The target is a UPF0033 domain-containing protein from Moorellaceae, possibly a single domain of it: MAVYRLDTCGEMCPIPIVRTKVKLKELQPGDLLIVTSDHSCTSRSLAETVQKMGHRVEVREVAHGVWEVVIEKV

The starting binder is a nanobody, numbered sequentially along its chain: EVQLVESGGGLVQAGGSLRLSCVASGIDVSDHVLAWYRQPPGNERDWVATIDGDELYYADSVKGRFTVSRDNAKNTLYLQMNSLEPEDTATYYCWDVNNEIWGQGTLVTVSS

In silico complex, binder last:
């Protein structure tokens, strides 16, 4: 069980979603991936996409205008 | 070792067409998510297009004019650029999303 981070600040759709999908393929069930975004619409779209893939996801605002999408690979 | 080598850049008149190539080694382009970016002179690198399996994505500024594709047999990514405008002048880079590797870039200059 490991924790990985992916910084997508400054990037717009579809890039954060595509990068997240690629990274998740490299992880094992039970691993965490924390994706940082500075665009709320991007973080919501990412969370929806990952949830549809079957993973557990939580979105949290960690600073003004900065969100973390916390993904547990299932 | 993963390498991406872009080619096909050059000087072209506005309204013209150009096809860029990105030859990959050390990966199989059919198994990777690949993208084109461009860096206009004096500006930041901007996203242009992405190919993810059968899914194609384009920046609004290039939709309808540019087409991304690949030839799996040649292990090559392409960017077909039509109806070129002076604002398309930039160094174009291919990007392997999986490995986070850039090519060296190829310069495209569009004159009016």
């Amino acid at each position: 069980m490991a924790v990985y981070r992916l910084d997508t600040c400054g990037e717009m759709c579809p890039i954060p979603i595509v990068r997240t999908k690629v990274k998740l393929k490299e992880l094992q069930p039970g691993d965490l991936l924390i994706v940082t975004s500075d665009h709320s619409c991007t973080s919501r779209s990412l969370a929806e996409t990952v949830q549809k893939m079957g993973h557990r996801v939580e979105v949290r605002e960690v600073a003004h205008g900065v969100w973390e999408v916390v993904i547990e690979k299932v | 070792e993963v390498q991406l080598v872009e080619s096909g850049g050059g000087l072209v008149q506005a309204g013209g067409s150009l096809r860029l190539s990105c030859v990959a080694s050390g990966i199989d382009v059919s198994d990777h998510v690949l993208a084109w970016y461009r860096q206009p002179p004096g500006n930041e690198r901007d996203w242009v297009a992405t190919i993810d399996g059968d899914e194609l994505y384009y920046a609004d500024s290039v939709k309808g004019r540019f087409t991304v594709s690949r030839d799996n047999a040649k292990n090559t990514l392409y960017l077909q650029m039509n109806s070129l405008e002076p604002e398309d002048t930039a160094t174009y880079y291919c990007w392997d999303v999986n490995n986070e590797i850039w090519g060296q870039g190829t310069l495209v200059t569009v004159s009016s």

The site is a largely helical patch of the target, where nonpolar Pro14, Ile15, Val18 and Val22 lie beside positively charged Arg19 and Lys21. The binder's framework residue Trp47 rests against Pro14 and Ile15, and Val33 in CDR1 meets Val18 and Val22. In CDR2, Tyr57 covers Pro14 and Asp52 forms a salt bridge with Lys21. From CDR3, Asn98 contacts Val22, Val97 lies along Arg19, and Glu100 pairs with that arginine's charge. All structures and changes in binding described here are computed, not measured.

## Trial 1

With D52R+E100K, predicted binding is reduced. The binder's acidic partners for the target's Lys21 and Arg19 both become positive, and the variant cannot be placed reliably. Repulsion in place of two salt bridges is the likely cause.

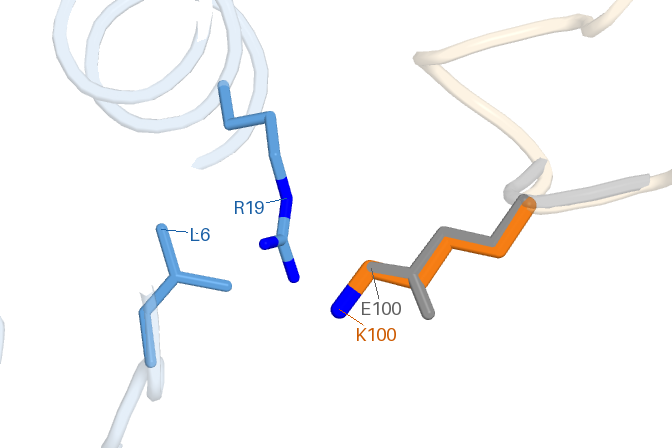
E100K, laid onto the parent's pose near target Leu6 and Arg19, with the old side chain gray, the new one orange and target residues blue. Here and below, any dashes link polar atoms that lie close in one sampled model; the discussion ignores those that don't recur across predictions.

## Trial 2

N98Y gives a poorer predicted binder. Asn98 sits against the target's Val22, whereas the tyrosine variant has no dependable binding pose. The large ring may fit this edge of the site badly.

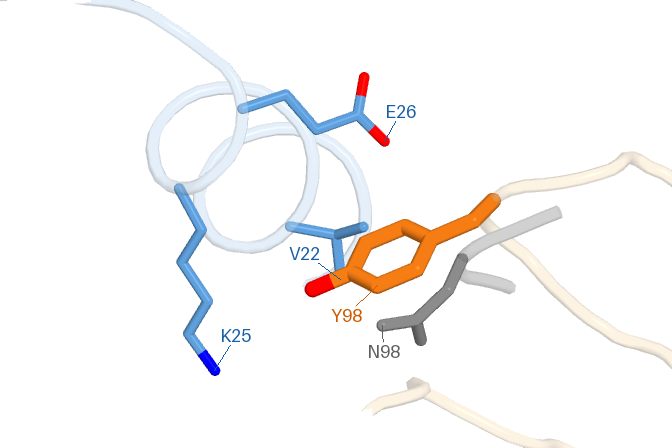
N98Y beside target Val22, Lys25 and Glu26.

## Trial 3

The modelled interface improves with V33S+V97F+N99D, which becomes the parent sequence. Phe97 keeps the valine's contact with the target's Arg19 and also reaches Ile15 and Val18, a nonpolar surface suited to an aromatic ring. Ser33 only grazes Val18 and Val22, position 99 remains away from the target, and Glu100 loses its salt bridge. No single substitution can be credited.

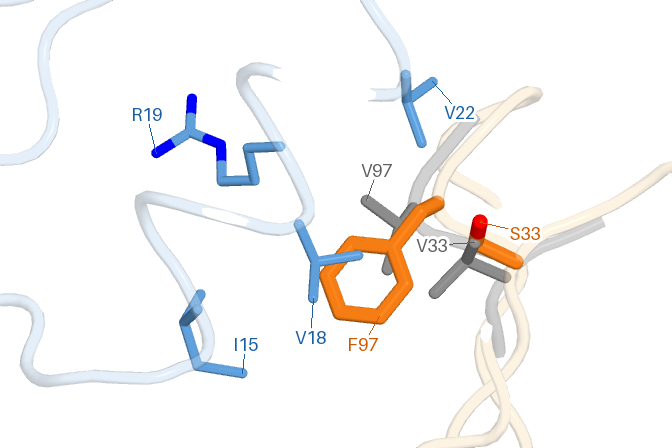
V97F and V33S among target Ile15, Val18, Arg19 and Val22.

## Trial 4

Reverting one position, F97V, leaves predicted binding essentially unchanged. Valine gives up the target's Ile15 but retains Val18 and Arg19, while the binder's Trp95 and Glu100 both engage Arg19. These gains may offset the missing ring, so phenylalanine alone does not explain the previous result. The parent sequence keeps Phe97.

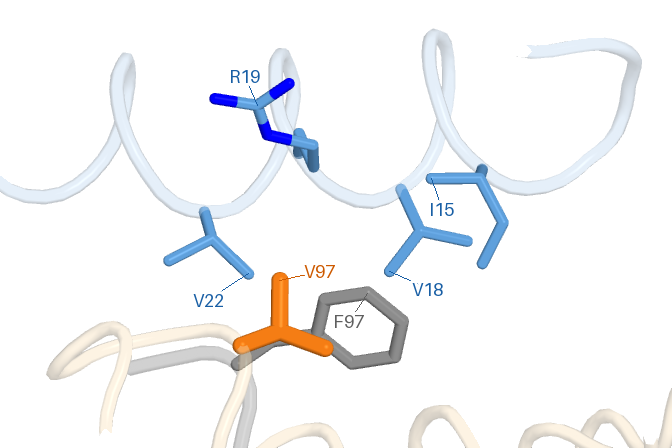
F97V with target Ile15, Val18, Arg19 and Val22.

## Trial 5

S33G+T50D+F97P sharply reduces predicted binding, and no reliable complex emerges. In CDR2, a charged aspartate replaces a threonine that brushes the target's nonpolar Ile15 and Val18, where burying a charge would be costly. Proline removes the ring at 97 and, like glycine at 33, may disturb the backbone.

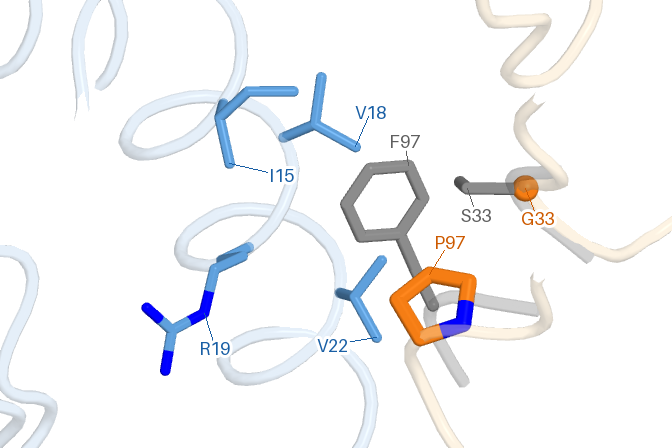
F97P and S33G, laid onto the parent's pose by target Ile15, Val18, Arg19 and Val22.

## Trial 6

S33K+Y57F+F97Y yields a far poorer predicted binder, again without a trustworthy pose. Lysine brings length and charge to where serine skims the target's Val18 and Val22. The ring at 97 gains a hydroxyl near nonpolar residues, and the ring over Pro14 loses one. Any of these could contribute.

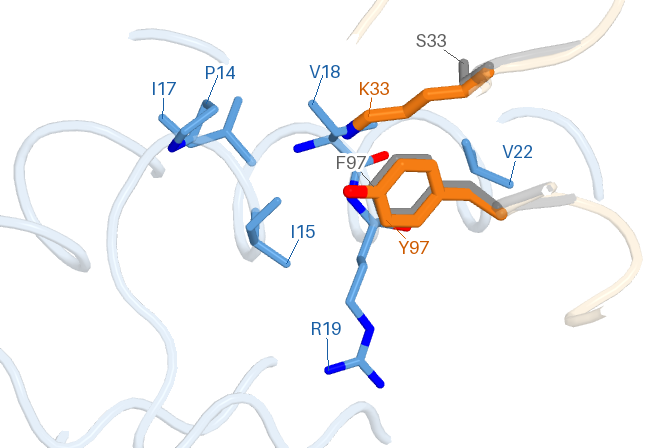
F97Y and S33K, laid onto the parent's pose near target Ile15, Val18, Arg19 and Val22.

## Trial 7

Predicted binding is improved by V29I+Y57T, and both substitutions are carried forward. Position 29 in CDR1 makes no lasting contact before or after, and Thr57 touches the target's Pro14 more lightly than tyrosine does. The contacts do not explain the gain, but a ring at 57 appears dispensable.

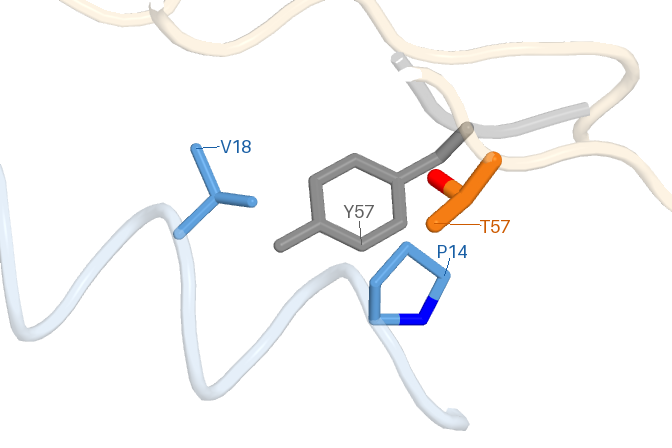
Y57T beside target Pro14 and Val18.

## Trial 8

Under S33W+D52S+F97I, the modelled interface deteriorates severely and the pose becomes uncertain. Serine cannot supply Asp52's salt bridge to the target's Lys21, tryptophan may crowd Val18 and Val22, and isoleucine replaces the ring spanning Ile15, Val18 and Arg19. Their separate costs are unknown.

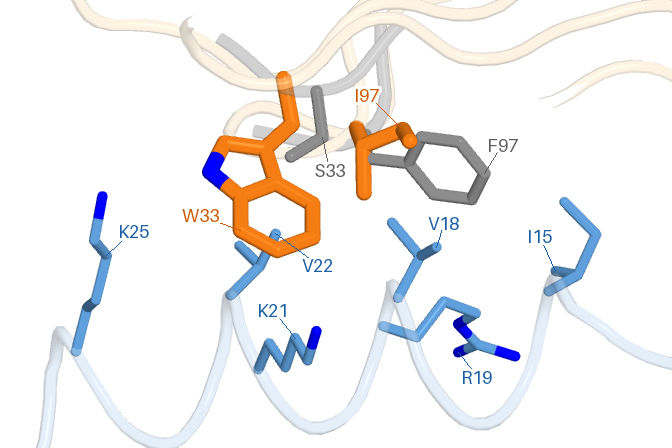
F97I and S33W with target Ile15, Val18, Arg19, Lys21, Val22 and Lys25.

## Trial 9

D28S makes little difference to predicted binding. Neither side chain at this CDR1 position holds a contact with the target, which probably explains the indifference. Asp28 stays.

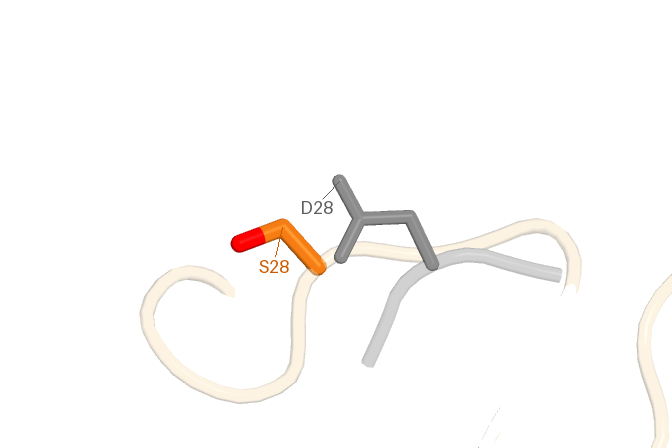
D28S, with no target residue close enough to be drawn.

## Trial 10

The combination D52E+F97V+N98E reduces predicted binding. Glu52 preserves the contacts with the target's Val18 and Lys21, and Glu98 still meets Val22. Val97 exchanges Ile15 for Val22, while the binder's Trp95 reaches Arg19. F97V alone is neutral in an earlier parent sequence, so suspicion leans toward the glutamates, although the contacts show no clear fault.

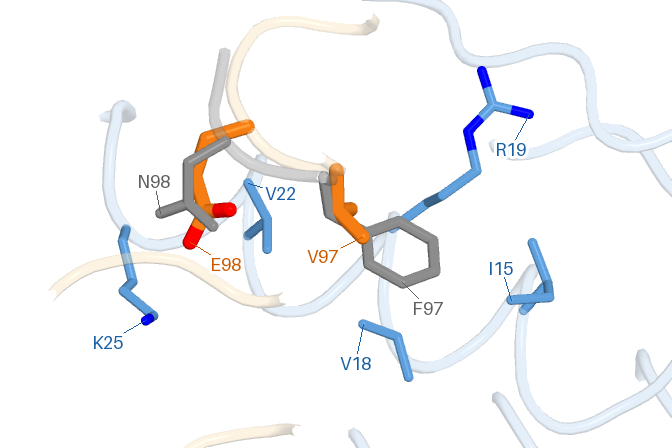
F97V and N98E near target Ile15, Val18, Arg19, Val22 and Lys25.

## Trial 11

The S33A+T50S variant is a poorer predicted binder. Alanine skims the target's Val18 and Val22 much as serine does, but Ser50 loses threonine's light contacts with Pro14, Ile15 and Val18. The missing methyl group at 50 is a plausible cause, though the lost hydroxyl at 33 may also matter.

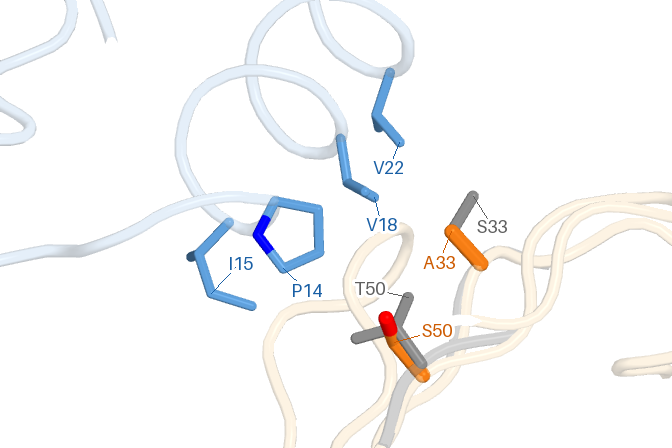
S33A and T50S facing target Pro14, Ile15, Val18 and Val22.

## Trial 12

T50V improves predicted binding and enters the parent sequence. Valine has nearly the shape of threonine and makes the same light contacts with the target's Pro14, Ile15 and Val18. The benefit therefore seems chemical: a methyl replaces a hydroxyl that would otherwise have to shed water beside a nonpolar surface.

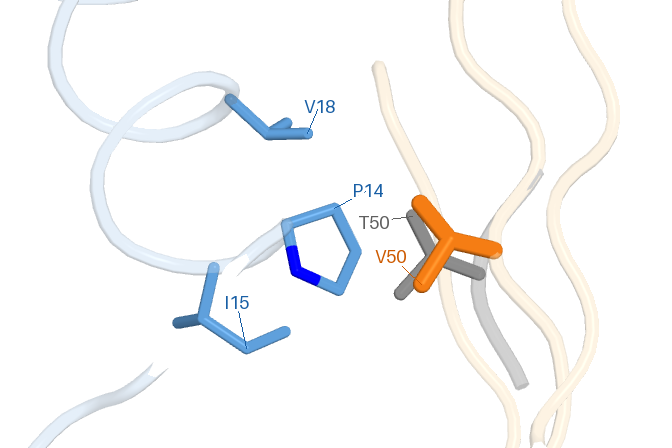
T50V opposite target Pro14, Ile15 and Val18.

## Trial 13

V50I+D52E produces a better predicted binder, and both are retained. Isoleucine turns valine's glancing contacts into firm packing against the target's Val18. Glu52 keeps both Val18 and the Lys21 salt bridge, while Thr57 slips off Pro14. Closer packing at 50 may account for the gain, but the pair is not separated.

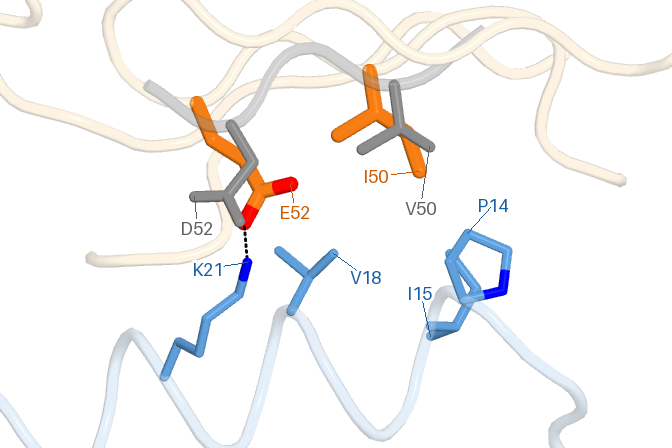
D52E and V50I with target Pro14, Ile15, Val18 and Lys21.

## Trial 14

Predicted binding falls steeply with H32R+I50T+F97V. Thr50 still meets the target's Val18, but restores a hydroxyl there, and Val97 loses Ile15. Position 32 in CDR1 stays clear of the target. New contacts, from the binder's Tyr37 to Ile15 and from Trp95 and Glu100 to Arg19, do not rescue the variant. The result is consistent with a nonpolar preference at 50, without isolating it.

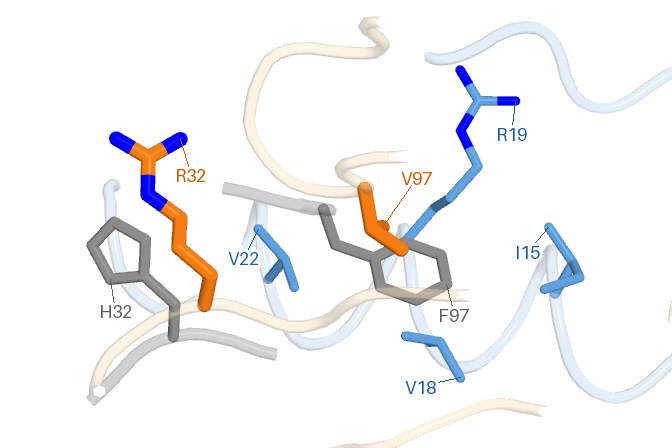
F97V and H32R, shown with target Ile15, Val18, Arg19 and Val22.

## Trial 15

F97I+N98R makes a much poorer predicted binder. Ile97 trades the target's Ile15 for Val22, and Arg98 keeps Val22 while adding a salt bridge to Glu26. The binder's Ile50 also gains Pro14 and Ile15, and Trp95 gains Arg19. These contacts leave the decline unexplained, though an exposed salt bridge often contributes little because water competes for both charges.

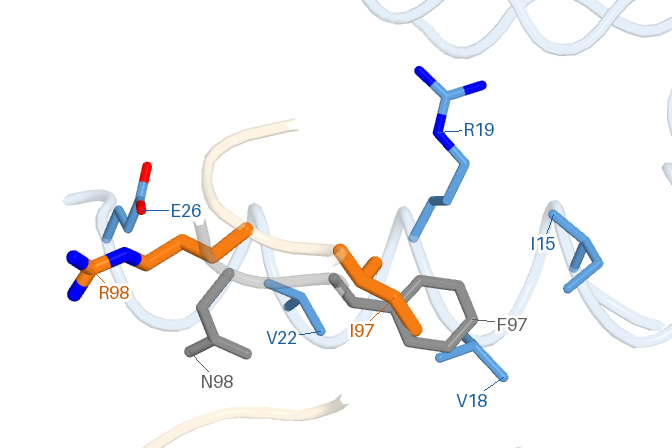
F97I and N98R alongside target Ile15, Val18, Arg19, Val22 and Glu26.

## Trial 16

With I50L+N98G, the modelled interface deteriorates greatly. Leucine holds the target's Val18 and adds Pro14, whereas glycine all but abandons Val22. Losing the asparagine side chain, and loosening CDR3, may be responsible, although leucine's different branching cannot be excluded.

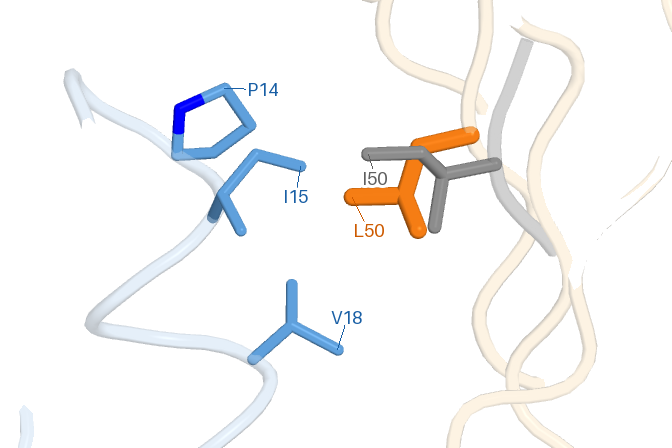
I50L next to target Pro14, Ile15 and Val18.

## The resulting design

The best design comes from trial 13 and carries V29I+V33S+T50I+D52E+Y57T+V97F+N99D. It is a far better predicted binder than the starting nanobody, with a confidently modelled interface.

Its sequence is: EVQLVESGGGLVQAGGSLRLSCVASGIDISDHSLAWYRQPPGNERDWVAIIEGDELTYADSVKGRFTVSRDNAKNTLYLQMNSLEPEDTATYYCWDFNDEIWGQGTLVTVSS

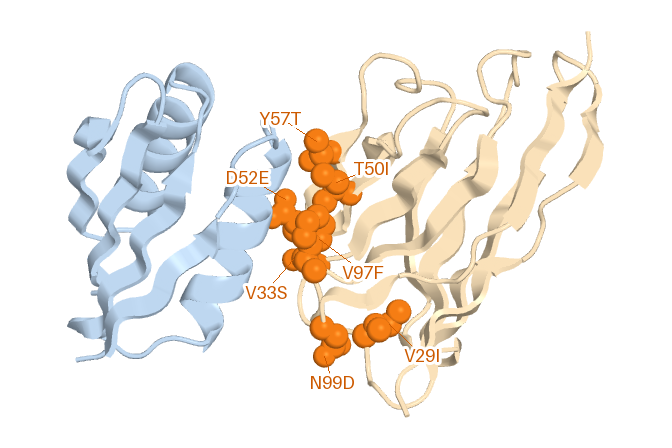
The final complex, with the target pale blue, the binder pale orange and side chains that differ from the start as orange spheres.

The predictions favor a binder that covers the target's nonpolar patch and meets Lys21 with a negative charge. Binder positions 47, 50, 52, 97 and 98 carry the interface. Trp47, never varied, lies over Pro14 and Ile15. Position 50 does best with a nonpolar, β-branched side chain facing Val18, and position 52 with an acid that pairs with Lys21. Phe97 spans Ile15, Val18 and Arg19, although valine does about as well in the one direct comparison. At 98, asparagine against Val22 is preferred, since every variant that replaces it fares worse.

The predictions argue against positive residues opposite Lys21 and Arg19, polar or charged residues at 50, and tyrosine at 98. Long or bulky side chains at 33 also look unfavorable, though they appear only in combinations. Additional contacts, even salt bridges, do not by themselves make a better predicted binder against this target.